The target is the CorA family divalent cation transporter from Streptococcus hyovaginalis.

Target sequence: MITREHFQTFSWIDIDIDEVRDAEKIALDFGIDPEVAAYALDKNELAHVEYNRKTGQLILIYHVLKLTKENNSFQTIPLTFIAQGNRLVSMSTKDTDYIVRRLQGI

Starting minibinder sequence: MRRRRARSALLRAFRIIRAIILKAKKDIPKEIAEILLSLAEEAAENVEEFEKNNDDLDAELLEALLAVTFRVYDDDDDDDDDDQ

All structures and outcomes below are computed predictions that no measurement has verified.

## Variant 1

Q: The starting design is the first template. Its K23 touches target Y51, its L39 meets target Y62, F81 and L103, and its F70 rests on target V49. In which direction do K23R, L39Q and F70L push binding?

A: Sharply downward, by prediction, and no reliable pose emerges. Putting polar glutamine into a hydrophobic patch is a plausible cause, though no mutation is isolated.

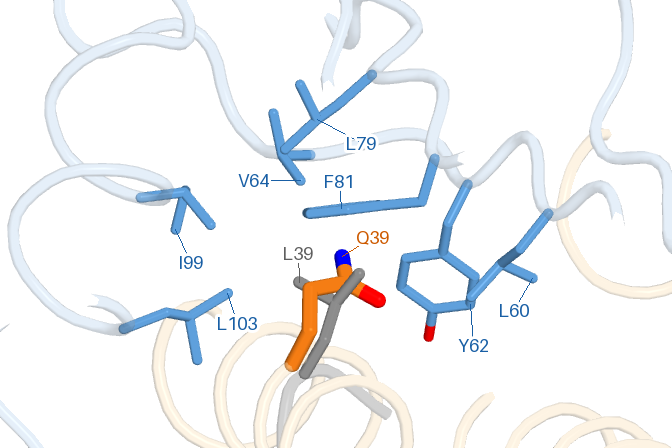
L39Q near target Y62, F81 and L103, with the old side chain gray, the new one orange and target residues blue. Each close-up shows one of several predicted models, with close polar atoms joined by dashes; the text counts only contacts that most of the models share.

## Variant 2

Q: Binder I21 grazes target L58 and L60, I32 lies against target F10, R87 and L88, and D74 forms a salt bridge with target R53. Predict the consequence of I21V, I32R and D74V for target engagement.

A: Probably far weaker engagement, with no dependable pose. Placing a positive charge beside target R87 and removing the salt bridge could both contribute.

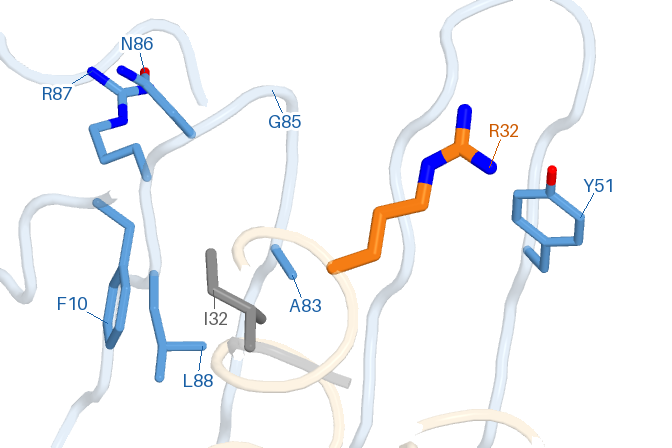
I32R, with the variant laid onto the earlier design's pose, near target F10, R87 and L88.

## Variant 3

Q: Binder A40, in helix 2, just reaches target Y62, and A64, in helix 3, brushes target T76. Does the A40V, A64K variant bind more tightly or more loosely than the template?

A: More tightly, by prediction, and it becomes the template. V40 has no lasting target contact and K64 still only brushes T76, so the contacts leave the gain unexplained.

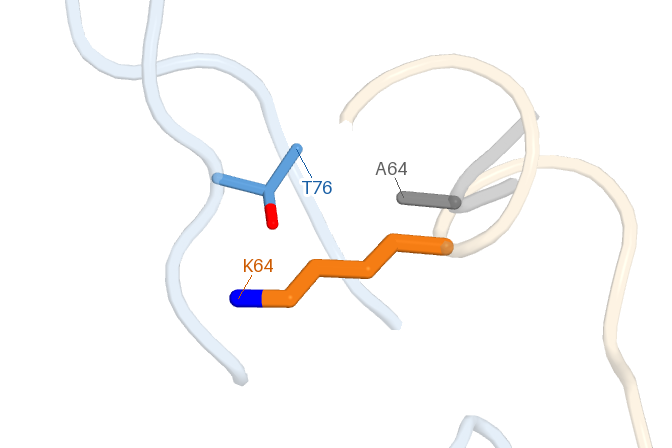
A64K beside target T76.

## Variant 4

Q: Binder I28, in the loop after helix 1, rests on target A83. In which direction does I28F push binding?

A: Nowhere; predicted binding stays about level, and the template is kept. F28 touches target L58 as well as A83, so there seems to be room for a ring but little reward.

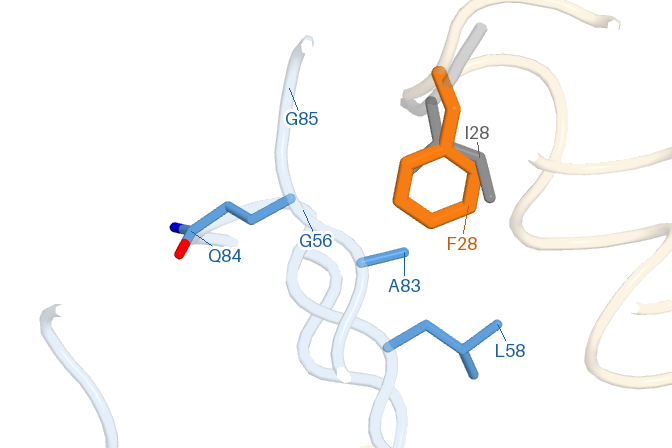
I28F near target L58 and A83.

## Variant 5

Q: Binder D56, in the loop before helix 3, has no stable target contact. Predict the consequence of D56P for engagement.

A: Probably no real change, so the template stands. P56 also stays clear of the target, which may explain the tolerance, while binder D75 picks up target K54.

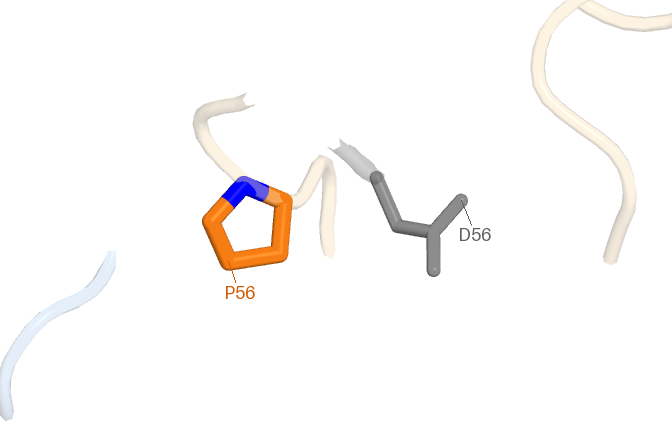
D56P, with no target residue close enough to be drawn.

## Variant 6

Q: Binder L61 touches target L65, F74, Q75 and T76, V68 meets target A47, and R71 pairs its backbone with target V49 and Y51. Would you expect tighter or looser binding from L61A, V68I and R71S?

A: Neither; it is predicted to bind about as well, and the template stays. A61 retains only target Q75 and T76, while I68 and S71 preserve the old contacts. New contacts from binder D55 and D56 to target F74 may offset the loss.

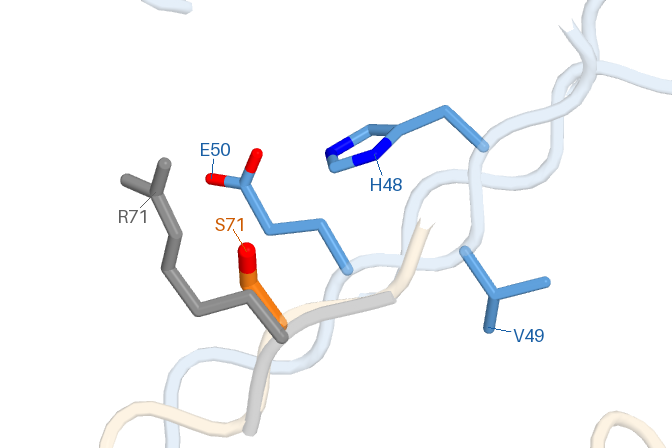
R71S beside target H48, V49 and E50.

## Variant 7

Q: Binder L61, in helix 3, lies against target L65 and F74 through T76. In the binder's tail, D76 skims target K54 and D77 has no steady partner. In which direction do L61I, D76E and D77W push binding?

A: Nowhere much, by prediction, and none is kept. I61 holds only target F74, and neither E76 nor W77 settles on the target. The full set of leucine contacts appears dispensable.

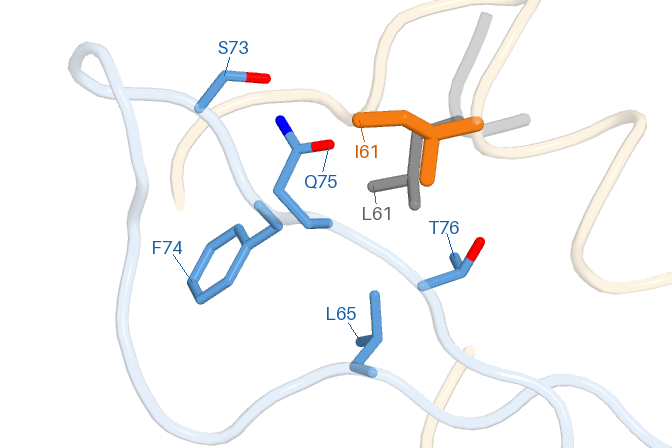
L61I near target L65, F74 and T76.

## Variant 8

Q: F70, in the binder's strand, sits against target V49. Predict the consequence of F70Y for engagement.

A: Probably no change, and the template remains. Y70 touches the same valine, suggesting that the ring does the same job and the hydroxyl adds little.

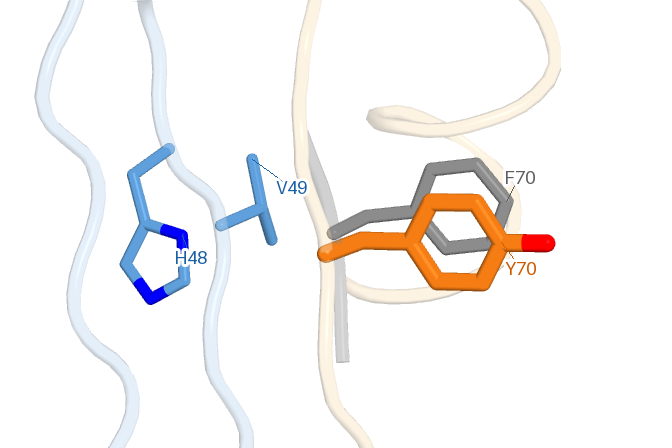
F70Y beside target H48 and V49.

## Variant 9

Q: Binder F70 contacts target V49, while in the tail D75 grazes target K54 and D80 has no regular partner. Does the F70Y, D75G, D80R variant bind more tightly or more loosely than the template?

A: More tightly, as modelled, and all three mutations carry forward. Y70 stays on V49, G75 skims target N52 and K54, and R80 finds no steady partner. Binder V72, Y73 and L57 gain contacts with target R53, Y51 and F74, respectively. Since F70Y alone is neutral, the tail mutations probably matter, perhaps by easing repulsion among the aspartates and letting the strand settle.

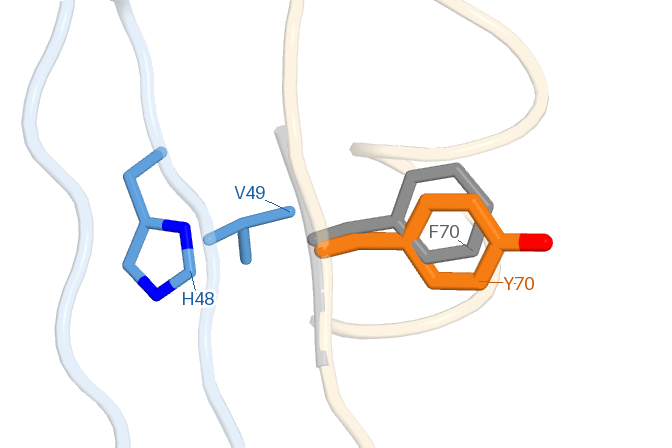
F70Y with target H48 and V49.

## Variant 10

Q: Binder A43, in helix 2, touches target Y62. In which direction does A43L push binding?

A: Upward, by prediction, making this the template. L43 reaches target V64 as well as Y62, so the larger hydrophobic side chain likely fills space that alanine leaves empty.

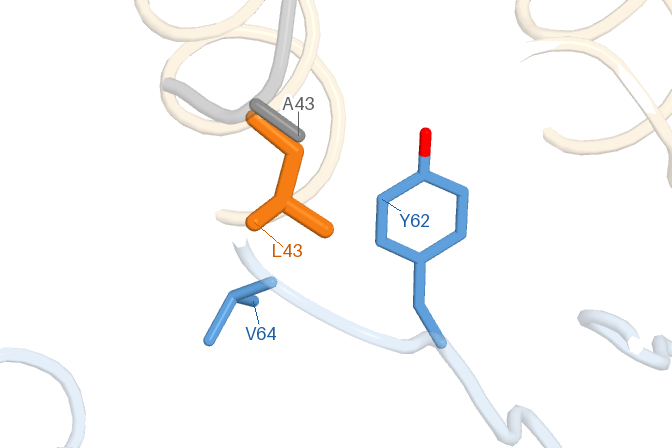
A43L beside target Y62 and V64.

## Variant 11

Q: R71, in the binder's strand, makes backbone hydrogen bonds with target V49 and Y51 and leans on target E50. Predict the consequence of R71S for engagement.

A: Probably stronger engagement, and S71 joins the template. Its own contacts are unchanged and do not explain the gain. Elsewhere, binder N46 gains a hydrogen bond to the backbone of target L65, while bonds to target N52 disappear. Variant 6 includes R71S without a net gain, so the benefit may depend on context.

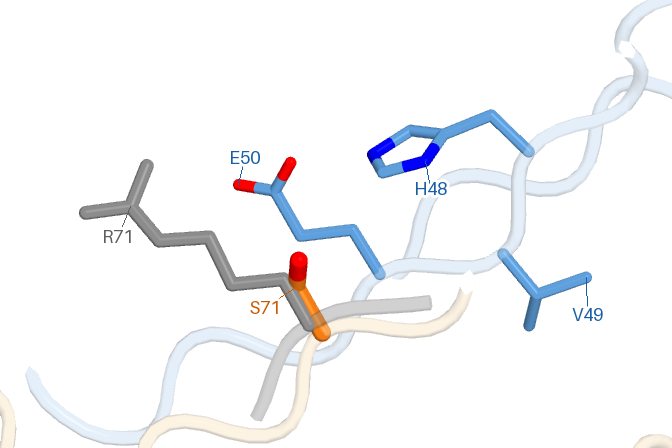
R71S near target H48, V49 and E50.

## Variant 12

Q: Binder K23 touches target Y51, and F50 meets target L65, L67 and F74. Binder T69 pairs its backbone with target A47 and V49, and its hydroxyl bonds to target A47 and H48. Do K23V, F50L and T69L make binding tighter or looser?

A: Much looser, unfortunately, in the prediction, so the template stays. V23 keeps Y51, L50 loses L67, and L69 has no persistent target contact. Losing the hydrogen bonds at the start of the strand is the likeliest cause, although T69L is not tested alone.

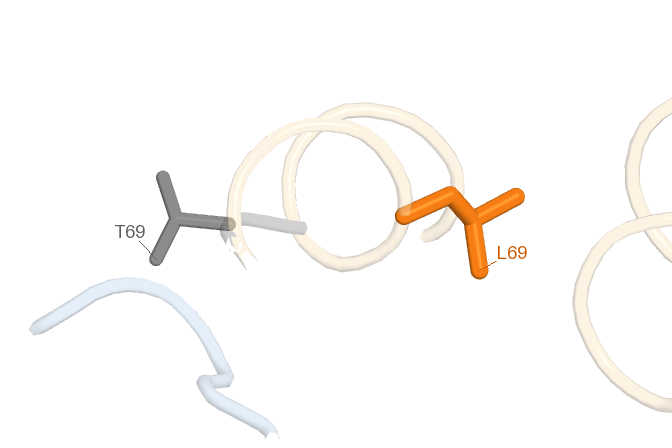
T69L, with the old binder laid onto the new pose and no target residue close enough to be drawn.

## Variant 13

Q: The binder's loop residue I28 still rests on target A83. In which direction does I28V push binding?

A: Downward, as computed, so I28 stays. V28 still touches A83, but binder I17 loses target L60 and binder N46 loses target L65, while some other contacts appear. Given that phenylalanine is tolerated, this position may need at least isoleucine's bulk to seat the helices.

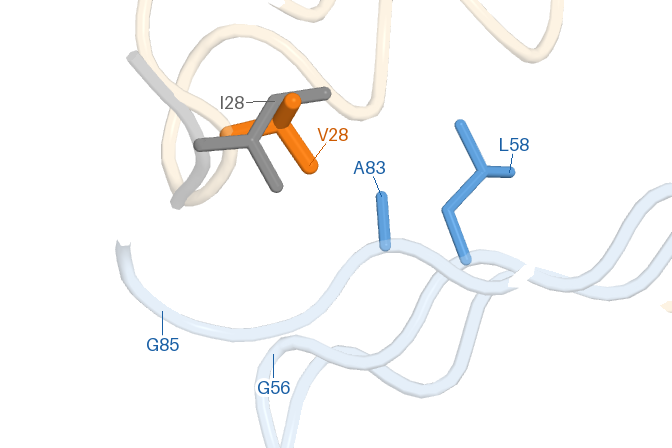
I28V near target L58, A83 and G85.

## Variant 14

Q: In the loops flanking helix 3, binder L57 contacts target L65, and A67 lightly touches target L46 and A47. Predict the consequence of L57I and A67T for engagement.

A: Probably weaker engagement, and neither is kept. T67 settles against L46, but I57 comes away from the target, and helix 2 loses contacts with target L60, R87 and I99. Either beta-branched replacement might shift its loop and disturb the fit.

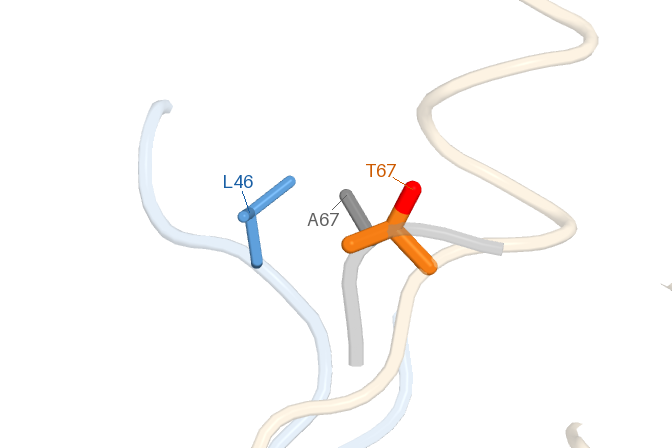
A67T beside target L46.

## Variant 15

Q: Binder L43 lies against target Y62, while D56 has no stable target contact. Would you expect the L43A, D56P variant to bind more tightly or more loosely than the template?

A: Far more loosely, by prediction, so the template stands. A43 still touches Y62 and P56 stays clear, but the bond from binder N46 to target L65 goes, as do contacts with target L67 and R87. With D56P neutral earlier and A43L favorable, the loss of leucine's bulk is the probable cause.

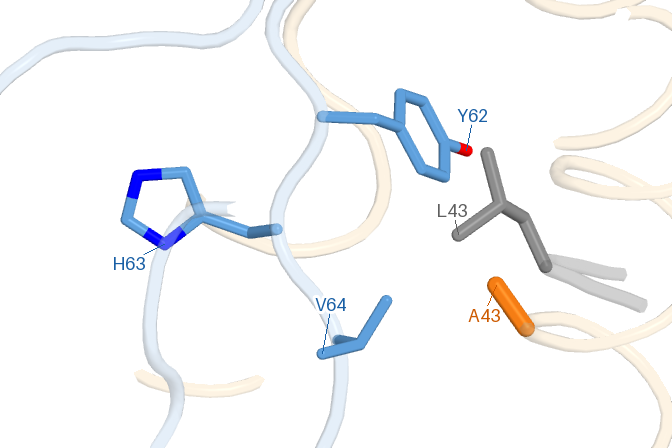
L43A near target Y62, H63 and V64.

## Variant 16

Q: Binder V68, just before the strand, touches target A47. In which direction does V68I push binding?

A: Nowhere; modelled binding stays roughly put, and V68 is retained. I68 reaches target Y62 as well as A47, but valine apparently suffices.

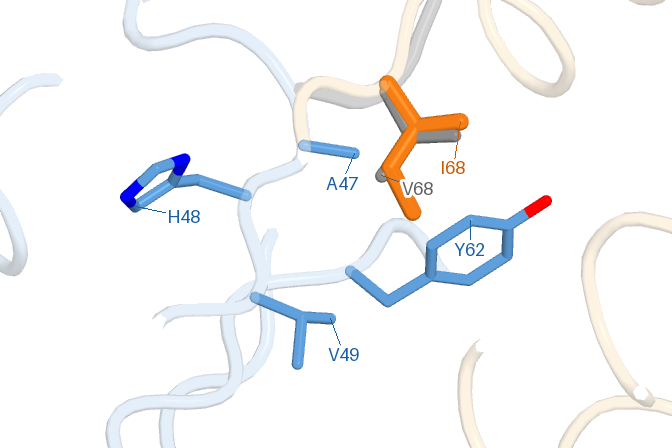
V68I near target A47 and Y62.

## Variant 17

Q: Binder T69 pairs with the backbone of target A47 and V49, and its hydroxyl bonds to target H48 and the A47 backbone. Predict the consequence of T69S for engagement.

A: Probably no change, and the template is kept. S69 loses the side-chain bond to A47 but preserves the backbone pairing and the bonds to H48. Together with variant 12, this suggests that a small hydroxyl-bearing residue suits the site.

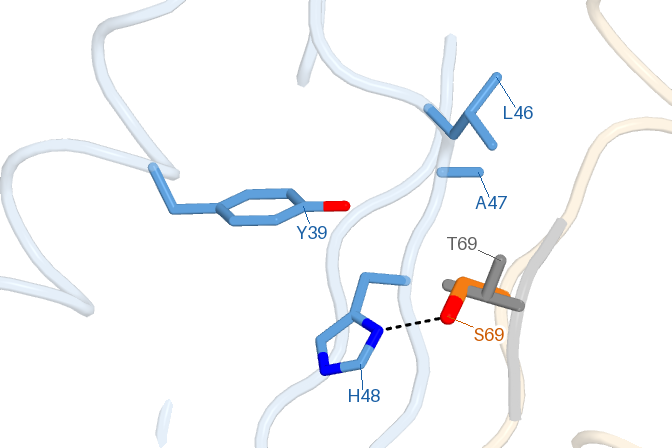
T69S near target A47 and H48.

## The resulting design

The best design is variant 11, which carries A40V, A43L, A64K, F70Y, R71S, D75G and D80R and is predicted to bind far better than the start.

Final sequence: MRRRRARSALLRAFRIIRAIILKAKKDIPKEIAEILLSLVEELAENVEEFEKNNDDLDAELLEKLLAVTYSVYDGDDDDRDDDQ

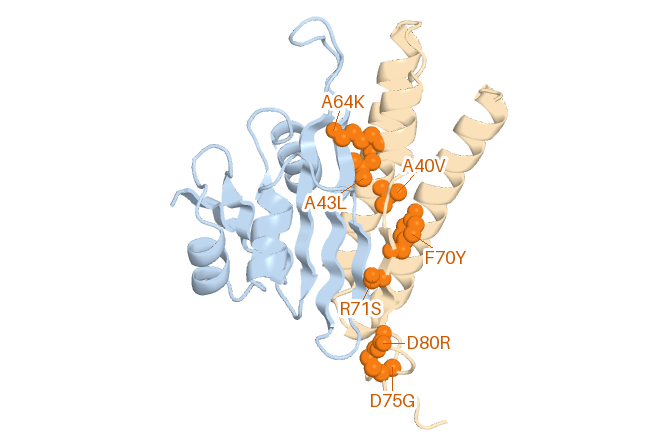
The whole final complex, with the target pale blue, the binder pale orange and side chains that differ from the start as orange spheres.

## What this target wants

The predictions favor a binder strand, from T69 to Y73, whose backbone pairs with the target from A47 to R53. Threonine or serine suits binder position 69, either phenylalanine or tyrosine suits 70, and serine is preferred to arginine at 71 in the later template. Binder D74 adds a salt bridge to target R53, and a less acidic tail beyond it may help.

They also favor a hydrophobic helical face. Binder I17 covers target V49, L60 and Y62, while binder I32, I35, L36 and L39 cover the patch around target F10, F81, L88 and L103. Leucine at binder position 43, against target Y62, is the best-supported improvement, and position 28 does better with isoleucine than valine. On the polar side, binder D27, E42 and N46 bond to target Y51, R102 and the L65 backbone, respectively.

The predictions argue against shrinking binder residues 28 or 43. With less certainty, because the mutations come in groups, they disfavor polar or charged residues at 32 and 39, losing the acid at 74, leucine at 69, and L57I combined with A67T. Extra bulk at 28 or 68 adds contact without improving predicted binding.